# Reading an aromatic and acidic surface: a nanobody against a YbaB/EbfC family protein

## The target and its site

The target is a YbaB/EbfC DNA-binding family protein from *Agrococcus*, possibly one domain of a longer chain. The binder is a nanobody, a single antibody domain that reaches its target mainly through loops called CDRs. Every structure and every effect on binding described here was computed by a model that predicts complexes and judges their interfaces; none was measured.

Target sequence: MSKKTGEAATNKAQELVRAQLADAKTEAFVDDGMLFLTATIERDGEELAASHAYTLDSMRPEELATAARDVANRVLQQLQSRD

Starting nanobody: QVQLVESGGGLVQAGGSLRLSCAASGRTDSIAAMGWFRQAQGKEREFVATIYLRNGYTYYTNSVKGRFTISRDDATNTVYLQMNSLKPEDTAIYYCAAMEPRPSFWFDDESDYDYWGQGTQVTVSS

Folding the sequences together gives this model.
Amino acid sequence: MSKKTGEAATNKAQELVRAQLADAKTEAFVDDGMLFLTATIERDGEELAASHAYTLDSMRPEELATAARDVANRVLQQLQSRD
Amino acid sequence: QVQLVESGGGLVQAGGSLRLSCAASGRTDSIAAMGWFRQAQGKEREFVATIYLRNGYTYYTNSVKGRFTISRDDATNTVYLQMNSLKPEDTAIYYCAAMEPRPSFWFDDESDYDYWGQGTQVTVSS
């Protein structure tokens, strides 16, 4: 049962990250009630990444979307600072 | 209260290796993650690597991936940073940092870390 809830959260988080950052490699997993979410892109042979962890027990669905957006934005900020 | 003590810094030629150690003492049962930051002269302190202690998950800054490995010894509350293929750009003071459990955190944000060591100097000569 809890594996199904964790899989749904990881799948949704990855979808939301890719909605903001279409070419991102995303890694999401749940361990002991924490969601670990990482997004990575490659540009000109360089990897840009961000990784964040969240407590799921306190996370509402709209907070999941905010978390995914925050991870994607942190990667985008790194990309913009290259220019 | 948590105290962190780094060791293992020194002078090494480019291409060489060093292993840093960080021993934690005090209320170590309250540590969720331990990691390393570094500060080169004239620059801001930057994230290097962190390990989440409960599940062993590791996260690295891009410039050290493949060269540095963070690991831990659960029995001794000690975290290690194995630094291989060292470059002059790796020259810095390396700080150990630890964080208490948080509802959310960024691995690479120093403001999320509660405890800091005094630092150990790593100098990589060309």

Residues are numbered sequentially along each chain. The target's site lies mostly on strands. F29, M34 and F36 offer greasy surface, A49, A50 and A53 are small, and D31, D32 and E47 carry negative charge. D70 and R74, on a helix, add one charge of each sign. The binder meets this surface with CDR2, CDR3 and two framework residues, N62 and K65, both of which contact the target's E47.

## The CDR3 tip and the CDR2 tyrosine

The first edit is W106Y, in CDR3. In the starting design, W106 packs against the target's S51, H52, D70, V71 and R74, and its backbone hydrogen-bonds to H52. Once W106Y is introduced, the binder becomes, by prediction, a weaker binder, so the starting design remains the working design. Y106 still meets H52, D70 and R74 and gains a hydrogen bond to the backbone of D70, but contact with S51 and V71 is gone. The smaller ring probably covers less of the target in this setting.

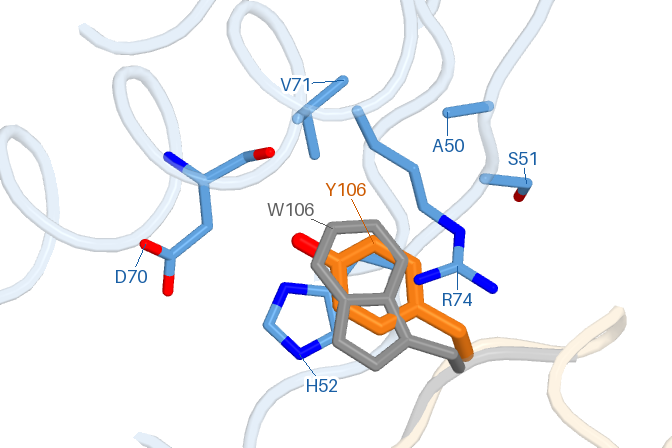
W106Y, with the old side chain in gray, the new one in orange and the target's A50, S51, H52, D70, V71 and R74 in blue. Only one of the repeated predictions is pictured each time, with dashes for its possible hydrogen bonds; some don't hold up in repeat predictions, and the text doesn't count them.

The next mutant carries Y59E, in CDR2. Y59 packs on the target's A50 and S51, and its side chain hydrogen-bonds to the backbone of A49 and A50. As a variant of the working design, Y59E is predicted to be a weaker binder of the target, and it is set aside. The model gives no dependable placement for E59. A likely reason is that a charged side chain is a poor substitute for an aromatic one beside these small residues.

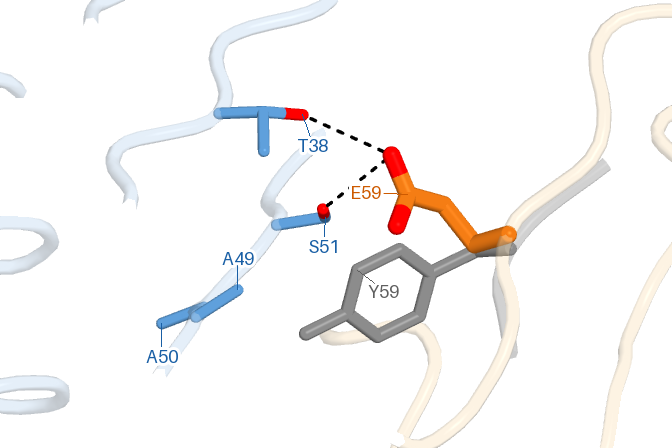
Y59E beside the target's T38, A49, A50 and S51.

## The CDR3 phenylalanines and their neighbors

F105M + F107R + D109N changes three CDR3 residues. F105 packs on the target's A53 and makes backbone hydrogen bonds with H52 and A53. F107 packs on F36 and S51 and pairs with S51 through the backbone, while D109 only grazes R74. If F105M + F107R + D109N is made, binding to the target is likely to be far poorer, and the working design stands. None of the three new residues has a reliable predicted position. Putting a positive charge where F107 met F36 is a plausible cause, but the edits cannot be separated.

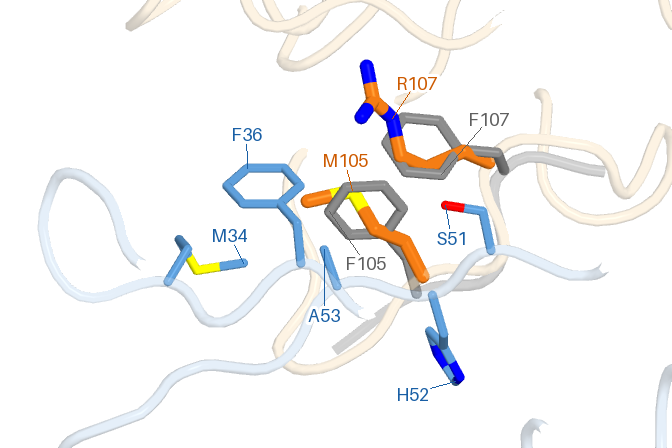
F105M and F107R, with the target's M34, F36, S51, H52 and A53.

R54N + S104T + F107S spans both loops. R54 forms a salt bridge with the target's D32, S104 packs on Y54, and F107 fills the place just described. Predicted affinity for the target after R54N + S104T + F107S: greatly reduced. The working design is kept, and the mutant's contacts cannot be read with confidence. Two losses may matter here, the positive charge facing D32 and the aromatic surface facing F36; their shares are unknown.

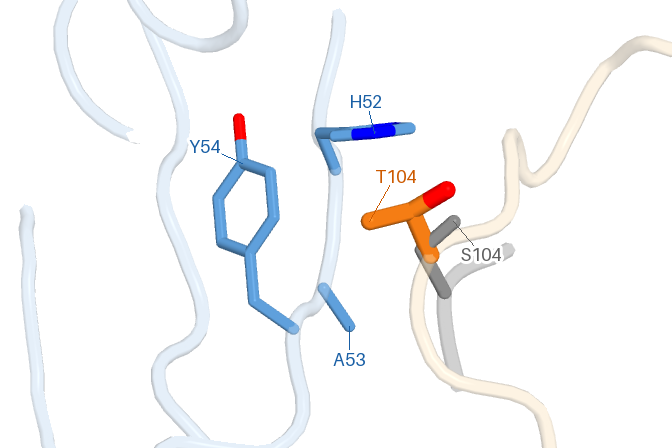
S104T near the target's H52, A53 and Y54.

Y57P + F105G + F107K replaces three aromatic residues. The new one in this set is Y57 of CDR2, which packs on the target's F29 and F36 and hydrogen-bonds to T38. The mutant bearing Y57P + F105G + F107K is predicted to underperform the working design by a wide margin, and it is not carried forward. No trustworthy contacts replace the old ones. The likely common thread is the loss of aromatic surface against a greasy part of the target.

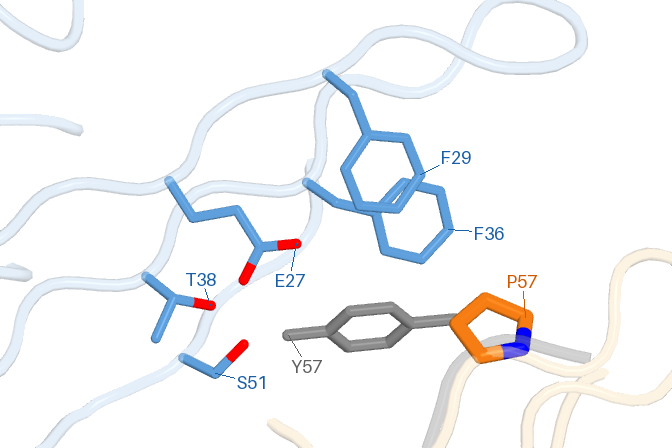
Y57P laid onto the earlier design's pose, with the target's E27, F29, F36, T38 and S51.

## Across CDR2 and CDR3

Y59R + W106K puts positive charge at two positions already met, Y59 beside the target's A50 and S51, and W106 over H52, D70 and R74. When Y59R + W106K is introduced, the complex with the target is predicted to be far weaker, so the working design does not change. Neither new side chain is placed with confidence. At position 59, charge again seems ill suited to the surroundings; how much K106 contributes cannot be told.

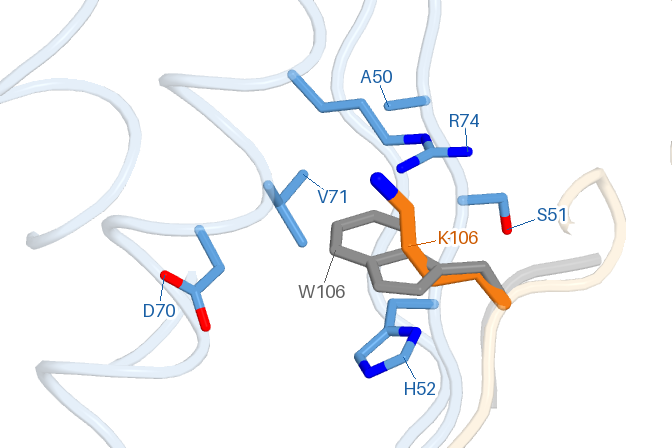
W106K laid onto the earlier design's pose, with the target's A50, S51, H52, D70, V71 and R74.

Y59V + F107N + D108E combines the two aromatic positions with D108, which forms a salt bridge with the target's R74. Once Y59V + F107N + D108E is introduced, the binder becomes a much weaker binder in the model's estimate, and the working design holds. The new residues have no settled contacts. Since D108E preserves the negative charge, the loss of two aromatic rings is the more natural suspect, though it is not isolated.

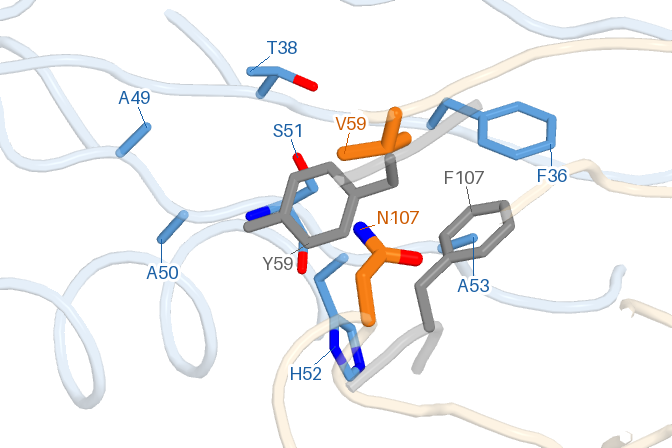
F107N and Y59V, with the target's F36, T38, A49, A50, S51, H52 and A53.

## The start of CDR3

E100R reverses the charge of a CDR3 residue that makes no steady contact with the target. As a variant of the working design, E100R is predicted to be a stronger binder of the target, and it becomes the new working design. R100 makes no steady contact either. Elsewhere, the binder's Y52 now packs on and hydrogen-bonds to the target's D32, while Y57 no longer packs on F36. Removing a negative charge may suit a site rich in acidic residues, but the contacts do not show this directly.

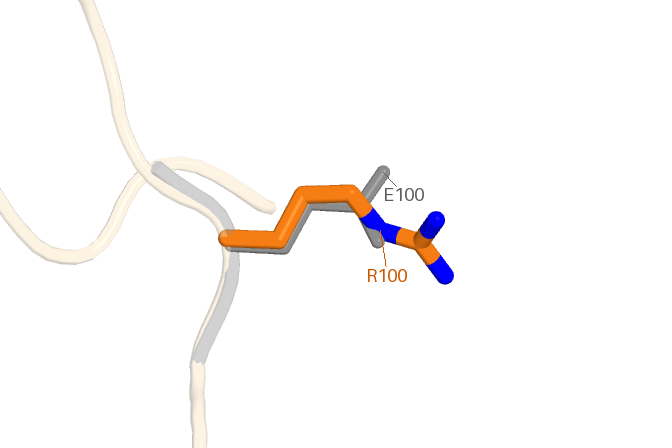
E100R, where no target residue lies close enough to be drawn.

## The aromatic residues of CDR2 and the CDR3 tip

Y57F + W106I is made on the design with R100. There Y57 packs on the target's F29 and hydrogen-bonds to T38 and S51, while W106 keeps its broad contact from S51 to R74. If Y57F + W106I is made, binding to the target is likely to be much poorer, and the working design is retained. F57 packs on F29 and F36, but I106 reaches only H52 and R74. The smaller, non-aromatic I106 probably gives up useful surface, though Y57F changes alongside it.

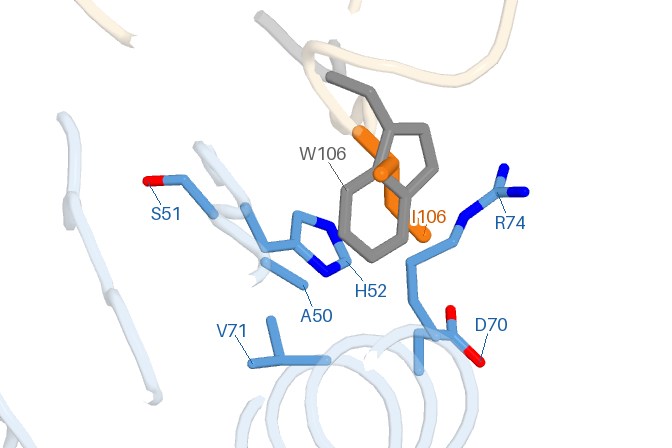
W106I, with the target's A50, S51, H52, D70, V71 and R74.

N55H + Y59D + D108M touches three polar contacts. N55 packs on and hydrogen-bonds to the target's D31, Y59 hydrogen-bonds to the backbone of A49 and A50, and D108 pairs with R74. Predicted affinity for the target after N55H + Y59D + D108M: severely reduced. The mutant is dropped, and its new contacts are uncertain. D59 repeats the problem of charge beside small residues, and M108 cannot keep a charge pairing with R74; either could contribute.

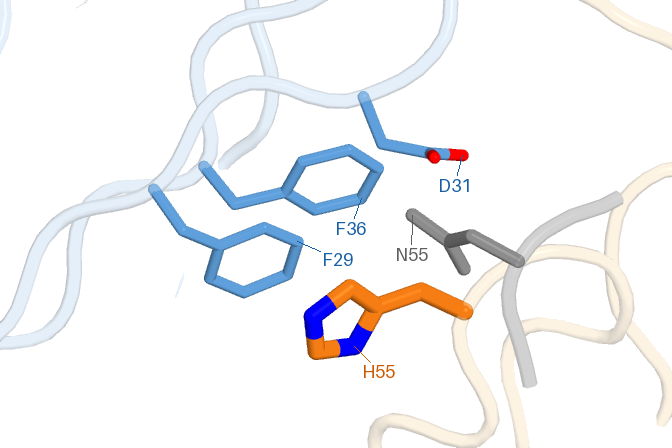
N55H near the target's F29, D31 and F36.

P103Y + F107I pairs two CDR3 positions. P103 hydrogen-bonds to the target's T55 through its backbone, and F107 packs on F36 and S51. The mutant bearing P103Y + F107I is expected to underperform the working design badly, so it goes no further. Neither replacement is confidently placed. I107 is greasy but not aromatic, which may be part of the trouble; the effect of Y103 is unresolved.

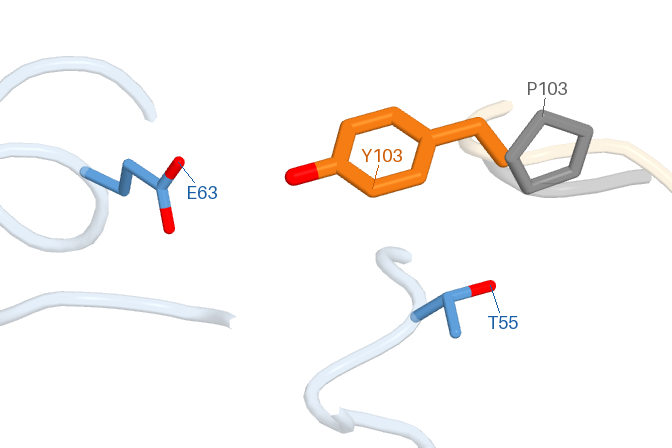
P103Y, with the target's T55 and E63.

Y57F + Y59F removes a hydroxyl from each of two CDR2 tyrosines. Y57 uses its side chain to bond to the target's T38 and S51, and Y59 to the backbone of A49 and A50. When Y57F + Y59F is introduced, the complex with the target is predicted to be tighter, and this mutant becomes the working design. F57 still packs on F29, and F59 packs on A49, A50 and S51. R54 gains a salt bridge with D31 and N55 packs on F29, while Y52 loses D32. The likely gain is a less polar fit to a greasy surface, credited to the pair only.

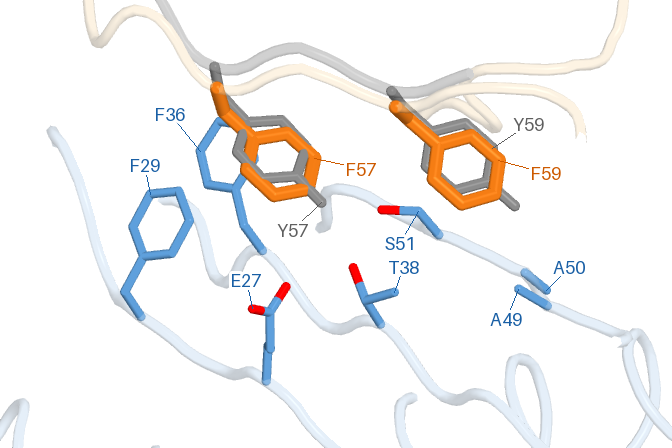
Y59F and Y57F, with the target's E27, F29, F36, T38, A49, A50 and S51.

## The center and far side of CDR3

F107L is a single edit at the CDR3 residue that packs on the target's F36 and S51. Once F107L is introduced, the binder becomes a far weaker binder, according to the prediction, and the working design stays. Yet L107 packs on F36, S51 and H52 and keeps the backbone pairing with S51. The binder's R54 and N55, in CDR2, lose their polar contacts with D31. The lost aromatic ring is a reasonable suspect, but the local contacts alone do not explain so large a drop.

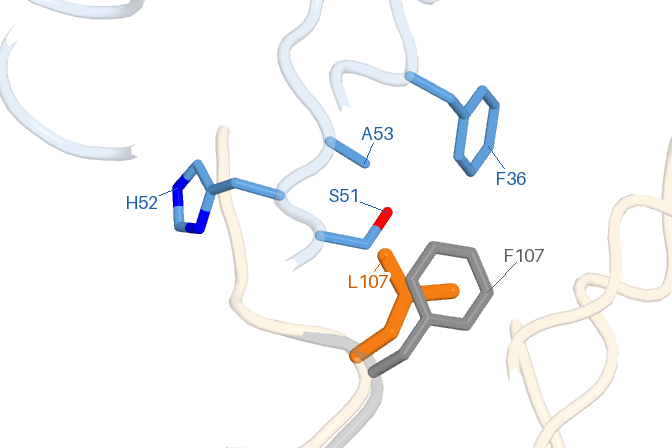
F107L, with the target's F36, S51, H52 and A53.

R102S + W106Y + D108Q changes three CDR3 residues. R102 just brushes the target's M34 and T55, W106 covers S51, H52, D70, V71 and R74, and D108 forms a salt bridge with R74. As a variant of the working design, R102S + W106Y + D108Q is predicted to be a stronger binder of the target, and it is carried forward. Y106 packs on H52, Y54 and D70 and hydrogen-bonds to D70. Q108 packs on A50 and R74, and its side chain hydrogen-bonds to H52 and the backbone of S51. Polar Q108 may offset the lost salt bridge, but no single edit earns the credit.

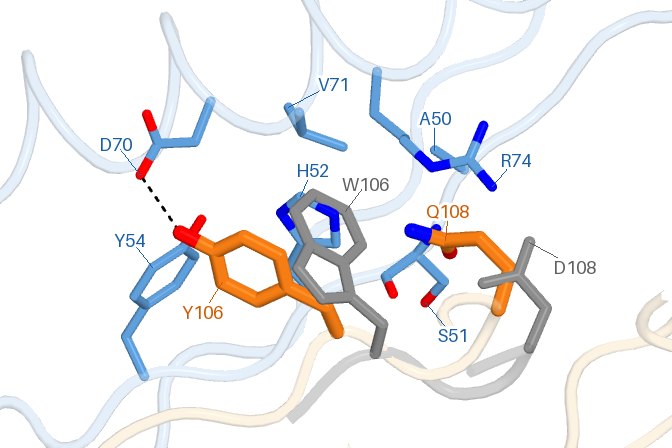
W106Y and D108Q, with the target's A50, S51, H52, Y54, D70, V71 and R74.

F107T returns to the central phenylalanine, which now packs on the target's F36, S51, H52 and A53. If F107T is made, binding to the target is likely to be drastically poorer, and the working design is unchanged. T107 has no firmly predicted contacts. It is smaller and more polar than phenylalanine, and so probably a poor match for F36.

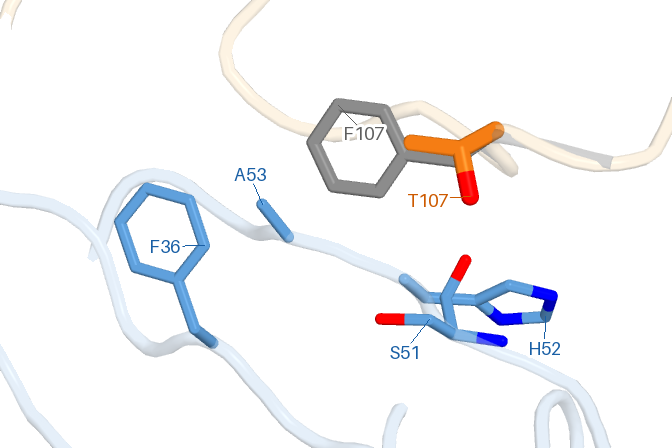
F107T laid onto the earlier design's pose, with the target's F36, S51, H52 and A53.

S102Y + Y106R alters one residue that skims the target's M34 and T55 and another that packs on H52, Y54 and D70 and hydrogen-bonds to D70. Predicted affinity for the target after S102Y + Y106R: about unchanged. The mutant is not adopted. Y102 still only skims T55, and R106 packs on H52 alone. Why losing the other contacts costs so little is not evident from the structure.

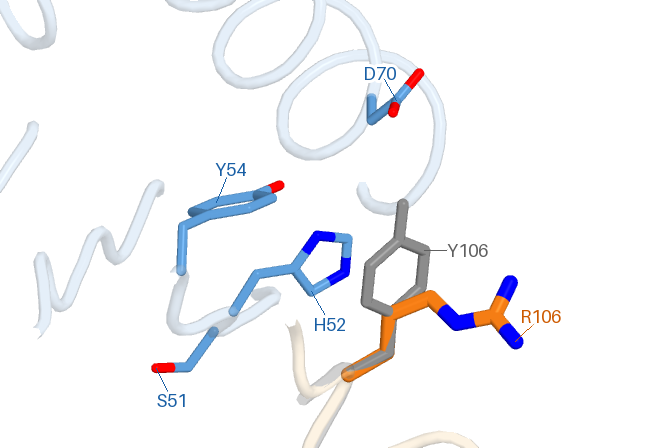
Y106R, with the target's S51, H52, Y54 and D70.

## The acidic and greasy contacts of CDR2

Y52E + F57A changes two CDR2 residues. Y52 packs on the target's D32 and F36 and hydrogen-bonds to D32; F57 packs on F29 and F36. The mutant bearing Y52E + F57A is predicted to underperform the working design by a large margin, and it is rejected. Its contacts are not reliably resolved. E52 would bring negative charge toward D32, and A57 leaves little surface for the phenylalanines, so both edits may hurt.

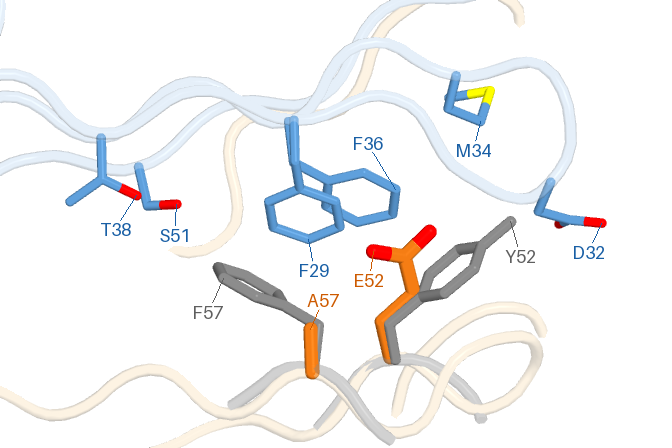
Y52E and F57A laid onto the earlier design's pose, with the target's F29, D32, M34, F36, T38 and S51.

The best design overall is therefore the one with E100R, Y57F + Y59F and R102S + W106Y + D108Q, predicted to bind far better than the starting nanobody.

Final design: QVQLVESGGGLVQAGGSLRLSCAASGRTDSIAAMGWFRQAQGKEREFVATIYLRNGFTFYTNSVKGRFTISRDDATNTVYLQMNSLKPEDTAIYYCAAMRPSPSFYFQDESDYDYWGQGTQVTVSS

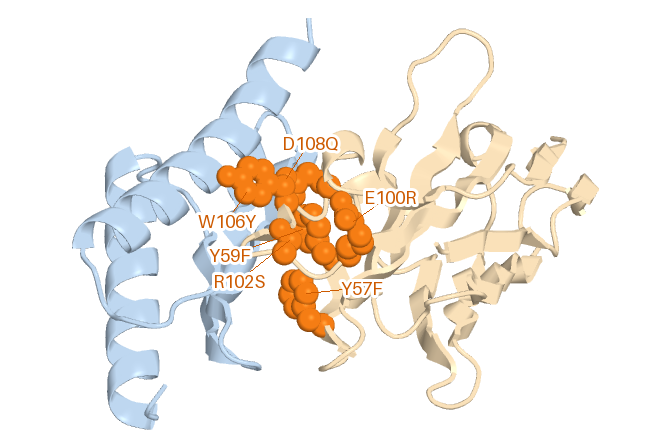
The whole final complex, with the target in pale blue, the binder in pale orange and the side chains that differ from the start as orange spheres.

## What this target wants from a binder

The predictions favor phenylalanine at position 107 above all. It sits against the target's F36 and S51, and every replacement tried there accompanies a large predicted loss, including L and T on their own. F105 also appears worth keeping, though it was only changed together with F107.

In CDR2, the predictions favor large, uncharged aromatic residues at 57 and 59, with the phenylalanine pair preferred over the tyrosines. Charge at 59 is best avoided: E alone is predicted to weaken binding, and R and D appear only in poor combinations. Y52, R54 and N55 face the acidic D31 and D32, where a positive or neutral polar side chain makes sense, although none was tested alone.

Position 106 depends on its surroundings. Tyrosine is predicted to hurt in the starting design yet belongs to a favorable trio later, and arginine is tolerated alongside S102Y. At 108, Q works within that trio, so a salt bridge with R74 does not seem essential. Finally, E100R suggests that a residue without direct contact can still matter, and that extra negative charge near this acidic site may be worth removing.